A nanobody against a Fusobacterium KTSC domain

The binder covers a helix of the target, the loops around it and the edge of a neighbouring sheet, a surface that mixes aromatic rings with charged side chains. The target is a KTSC domain-containing protein from Fusobacterium, possibly just one domain of it. Every structure and binding effect here is a computed prediction, not a measurement.

Target sequence: MDNIFLKNLDSELLKHLEYIPDKNILVVTFQNNNEYLYENVTSEIFETLKTAKSNPLYEYSYGKCFHRLIRSFPDVYIFHKIG

Starting nanobody: EVQLVESGGGLVQPGGSLRLSCAASGRTSSIDEMAWFRQAPGQEREFVAGIDVSSDDTLYADSVRGRFTNSRDNSKNTLYLQMNSLRAEDTAVYYCAAVIYDESDDEDQANVKTYWGQGTLVTVSS

Numbering runs sequentially along each chain, without an antibody scheme. All replacements are in the binder, and each variant is built on and compared with the incumbent, the best design so far.

What do V99A, D108V and T114V do together in CDR3? Predicted affinity is far lower, and the variant has no reliable pose. In the starting binder, V99 rests on target S72 and F73, D108 bonds to target N34 and K81, and T114 hydrogen-bonds to the backbone of target S72. Any of these could matter, so the starting design stays.

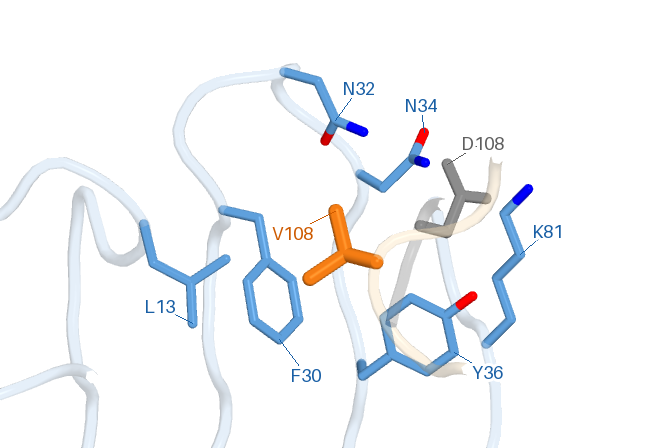
D108V beside target N34 and K81, with the old side chain gray, the new one orange and target residues blue. These views use one predicted model apiece and draw its polar contacts as dashes; the description keeps to bonds found in a majority of the models.

How do Y101Q and N111S, also in CDR3, compare? Predicted affinity is about the same. Binder position 101 trades packing against target H67 for a hydrogen bond to it, while position 111 only grazes target R71 either way. Neither replacement is kept.

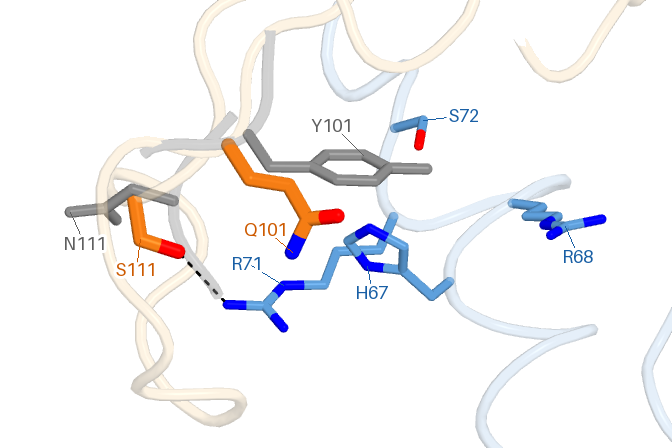
Y101Q and N111S near target H67, R68, R71 and S72.

What about L59Y in CDR2 with V99A in CDR3? This pair gives far higher predicted affinity and becomes the incumbent. Like the leucine, binder Y59 contacts target Y58 and L69, but it exchanges target L57 for R68. A99 keeps target S72 and leaves F73, which binder E33 now touches, and binder D52 gains a salt bridge to target R68. A broad ring plausibly suits the aromatic and arginine surfaces here, though the replacements share the credit.

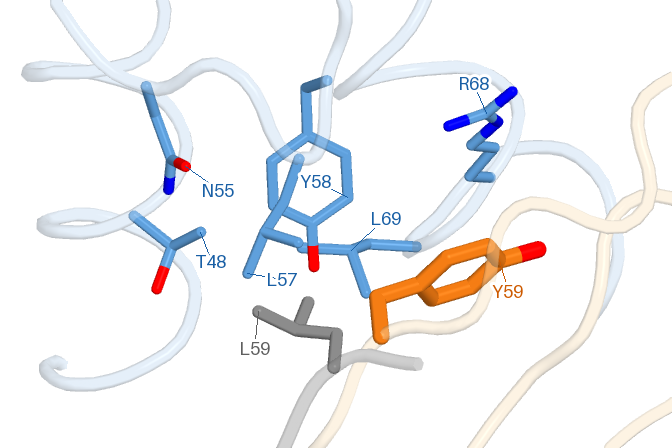
L59Y among target L57, Y58, R68 and L69.

Now take A35L, D52Y and Q109S: what follows? Predicted affinity falls a long way, with no dependable pose. In the incumbent, binder A35 in CDR1 meets target F73, D52 pairs with target R68, and Q109 lies against target Y36, Y38, R71 and F79, hydrogen-bonding to Y38. Crowding, lost charge and shortened reach are all possible causes.

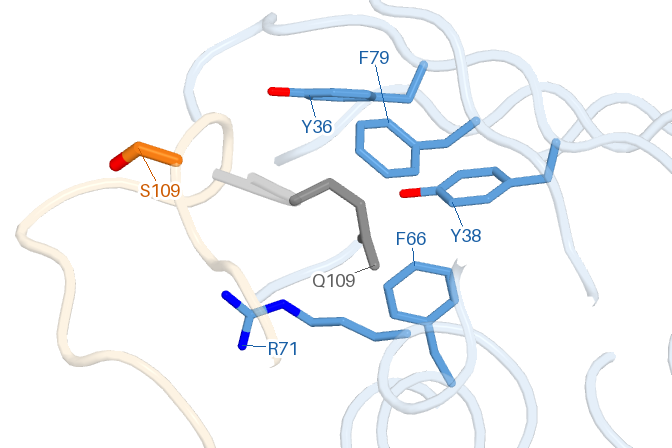
Q109S near target Y36, Y38 and F79, with the variant laid onto the earlier design's pose.

Where do V53L, Y59L and E107P lead? They lead to much lower predicted affinity. Binder L59 retains only target L69, and the D52 salt bridge to target R68 disappears. In CDR3, proline gives up E107's packing on target F30 and hydrogen bond to N32, while position 53 makes no steady contact in either form. This fits a role for the ring at 59 without isolating it.

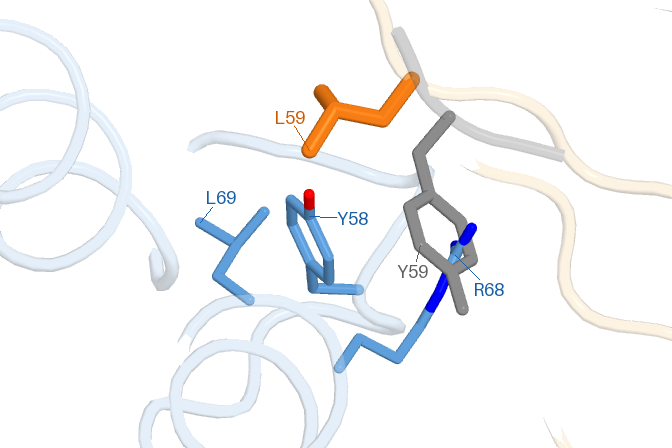
Y59L beside target Y58, R68 and L69.

What happens to CDR3 with Y101I, D108G and V112A? The predicted affinity ends up far below the incumbent's. Binder A112 keeps target P74 but loses R71 and S72, and Q109 also stops packing against target R71. Position 101 remains marginal, and G108 preserves the backbone hydrogen bond to target R71. Thinner packing around that arginine may be the cost.

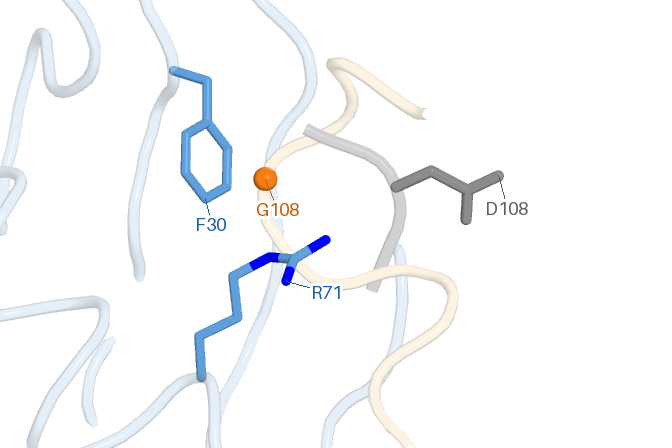
D108G near target F30 and R71, with the old binder laid onto the new pose.

How does the target receive Y59E and Q109E? Predicted affinity is much lower. Binder E59 hydrogen-bonds to target Y58 but leaves R68 and L69. E109 gains a salt bridge to target R71 while losing Y38 and F79. The new polar contacts apparently cannot repay the lost packing.

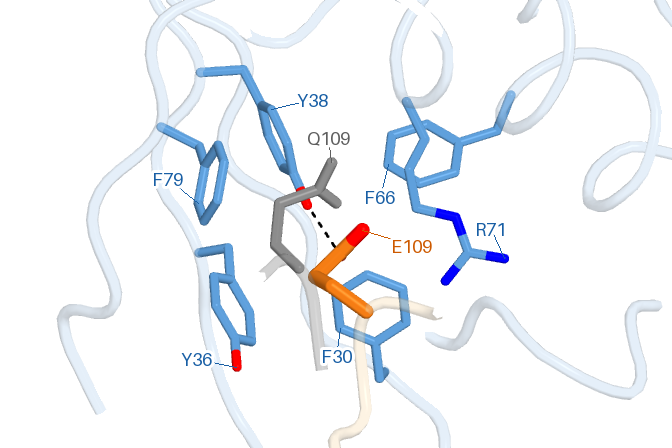
Q109E among target Y36, Y38, R71 and F79.

And D52G with S55A in CDR2? Here predicted affinity drops steeply. The binder loses D52's salt bridge and S55's hydrogen bond, both to target R68. Binder E33 takes up a salt bridge with that arginine but releases target S72 and F73, evidently a poor substitute.

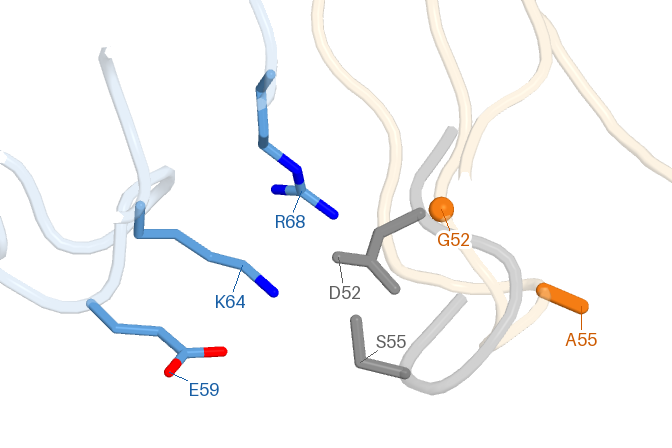
D52G and S55A near target E59, K64 and R68.

What comes of Y59F, E107D and T114V? The variant has lower predicted affinity. Binder F59 keeps the tyrosine's packing partners, so the contacts reveal no penalty there. The shorter D107 loses target F30 and N32, and V114 trades the hydrogen bond to target S72's backbone for contact with F73. Either change could explain the decline.

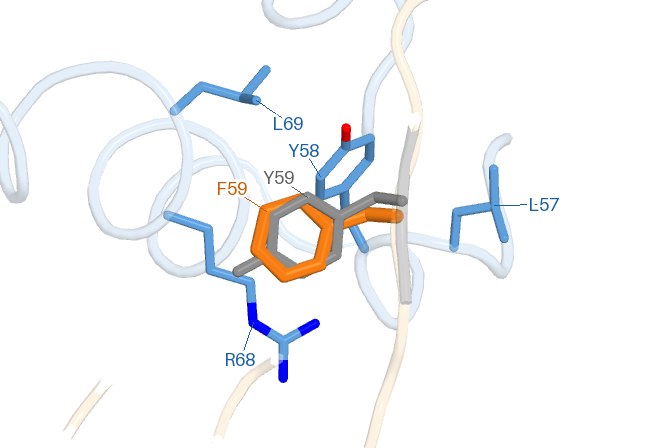
Y59F beside target L57, Y58, R68 and L69.

Suppose the replacements are D52N and S55N: what then? Predicted affinity is far lower. Binder N52 still lies against target R68 but has no charge for a salt bridge, and N55 loses serine's hydrogen bond to it. As with glycine and alanine, binder E33 abandons target S72 and F73 to pair with R68. Polarity alone seems insufficient at this pair of positions.

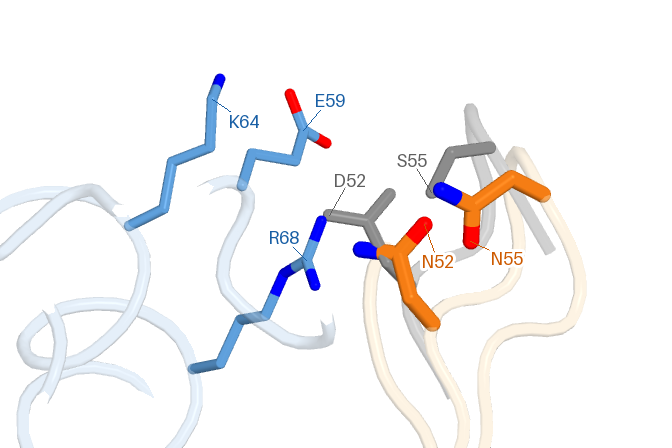
D52N and S55N near target E59, K64 and R68.

What is the effect of D57W, A99K and D108Y? A large fall in predicted affinity results, and no trustworthy pose emerges. Binder D57 in CDR2 had formed a salt bridge with target R68, A99 had touched target S72, and D108's backbone had bonded to target R71. Each new side chain is bigger, so crowding is plausible but unconfirmed.

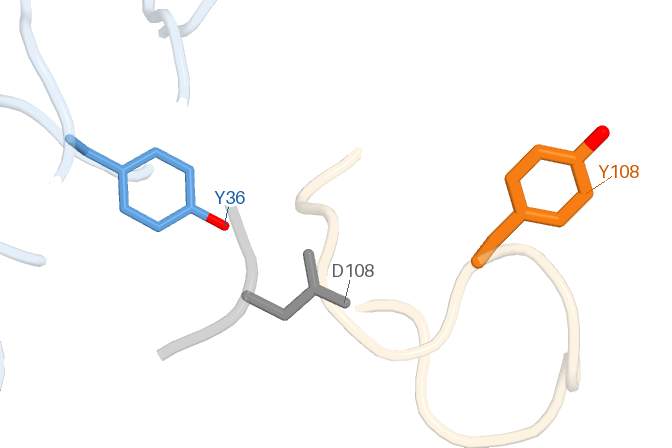
D108Y near target Y36, with the variant laid onto the earlier design's pose.

How do A35M and Q109Y fare? Their predicted affinity is far lower, and the pose is uncertain. Methionine may overfill the space by target F73, while tyrosine removes the glutamine amide that bonded to target Y38. Both variants enlarging binder A35 also alter Q109, so the effects cannot be separated.

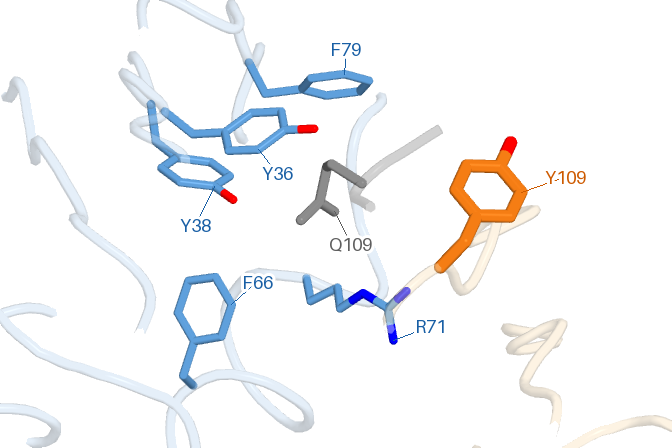
Q109Y near target Y36, Y38 and F79, with the variant laid onto the earlier design's pose.

What do Y59K, E107I and T114S bring? They bring much lower predicted affinity and no settled pose. Lysine would put a positive charge near target R68, where the binder's ring lay, and isoleucine cannot repeat E107's hydrogen bond to target N32. Serine retains threonine's hydroxyl, yet cannot be cleared of blame.

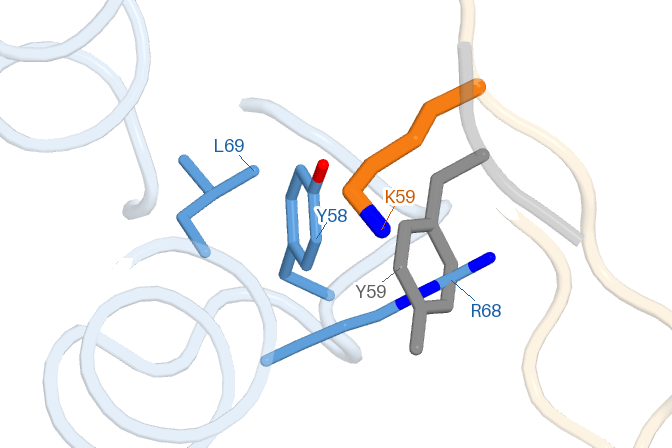
Y59K near target Y58, R68 and L69.

What changes with D52L and D108N? Predicted affinity is lower. Binder N108 exchanges its backbone bond to target R71 for packing on F30 and hydrogen bonds to N32 and N34. Meanwhile L52 hardly reaches target R68, and binder D57 loses its salt bridge there too. The loss at the arginine may outweigh the gains along the sheet.

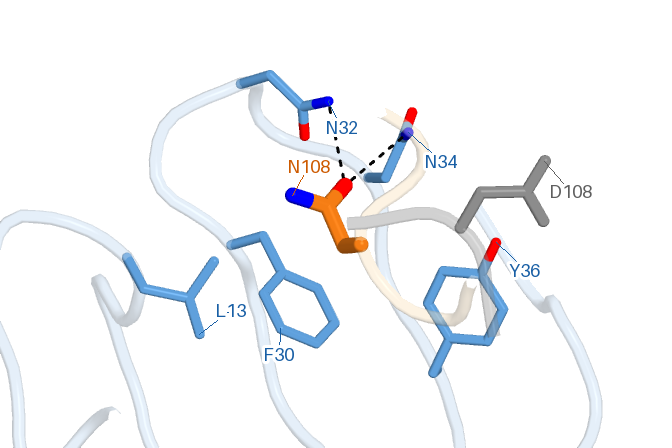
D108N beside target F30, N32 and N34.

Where does the combination E33I, D56G and D108V stand? Its predicted affinity is higher, and it becomes the incumbent. Binder V108 keeps the backbone bond to target R71 and adds packing against F30 and R71, a setting that plausibly suits a nonpolar side chain. I33 retains only target R68, and position 56 has no steady contact before or after. Binder Y101 and E107 gain hydrogen bonds to the target's H67 backbone and N34, respectively. D108V also appeared in the first variant, so its company seems to matter, and it cannot take sole credit.

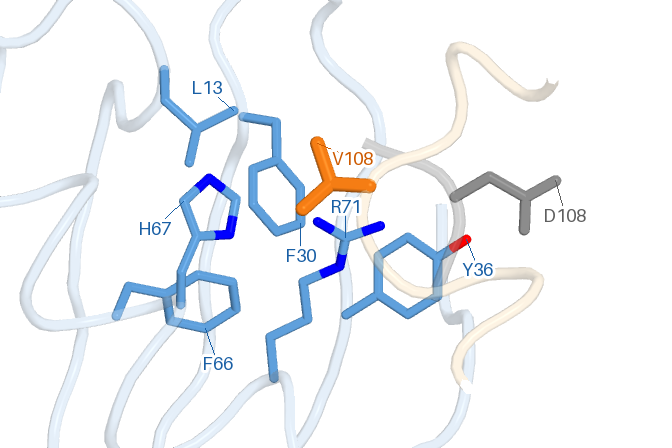
D108V among target F30, Y36 and R71.

What do S55D and T114V do? Predicted affinity is lower, so the incumbent stays. Binder D55 turns a hydrogen bond to target R68 into a salt bridge, but sits near the like charge of target E59. V114 packs against target F73 and P74 while losing the bond to S72's backbone, and binder W116 loses target F73. Repulsion, the missing hydroxyl or both may be responsible.

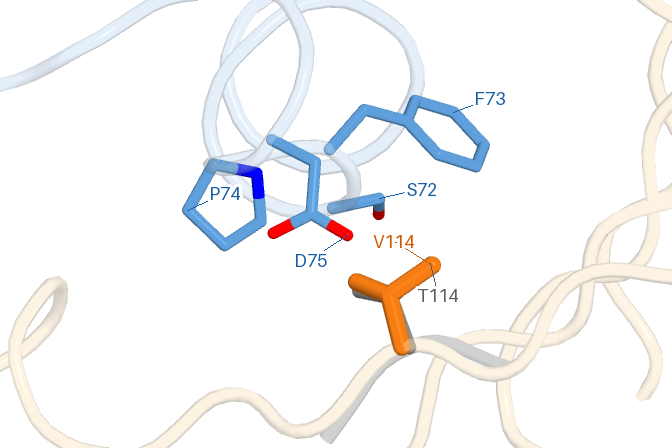
T114V beside target S72, F73, P74 and D75.

The best design overall carries E33I, D56G, L59Y, V99A and D108V. Its modelled interface is confident, and its predicted affinity is far higher than the starting design's.

Final nanobody: EVQLVESGGGLVQPGGSLRLSCAASGRTSSIDIMAWFRQAPGQEREFVAGIDVSSGDTYYADSVRGRFTNSRDNSKNTLYLQMNSLRAEDTAVYYCAAAIYDESDDEVQANVKTYWGQGTLVTVSS

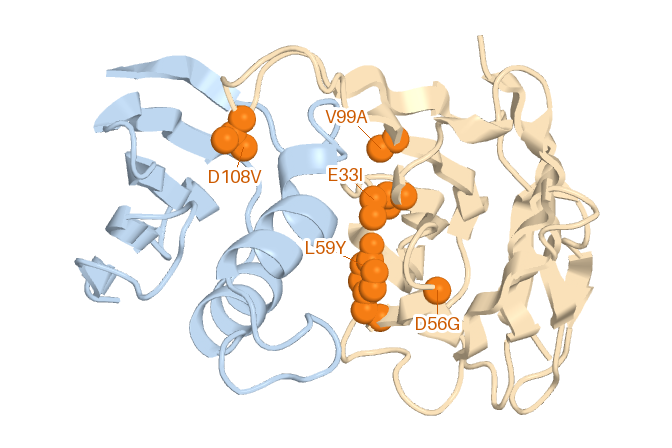
The final complex, with the target pale blue, the binder pale orange and side chains that differ from the start as orange spheres.

What does this target want from a binder? Around target R68, the predictions favor acidic D52 and D57, a small hydroxyl at 55, and an aromatic ring at 59 that also covers target Y58 and L69. Around target R71 and the sheet, they favor nonpolar V108 and V112, the long acid E107, and neutral Q109 reaching target Y38. At target S72 and F73, they favor small residues at binder 35 and 99 and threonine at 114, with framework F37 and W116 covering target F73 and V76.

The predictions argue against removing the acid at binder 52, putting charge at 59 or 109, and adding bulk at 35. Since every variant combines replacements, these preferences remain inferences, and a new salt bridge alone does not ensure higher predicted affinity.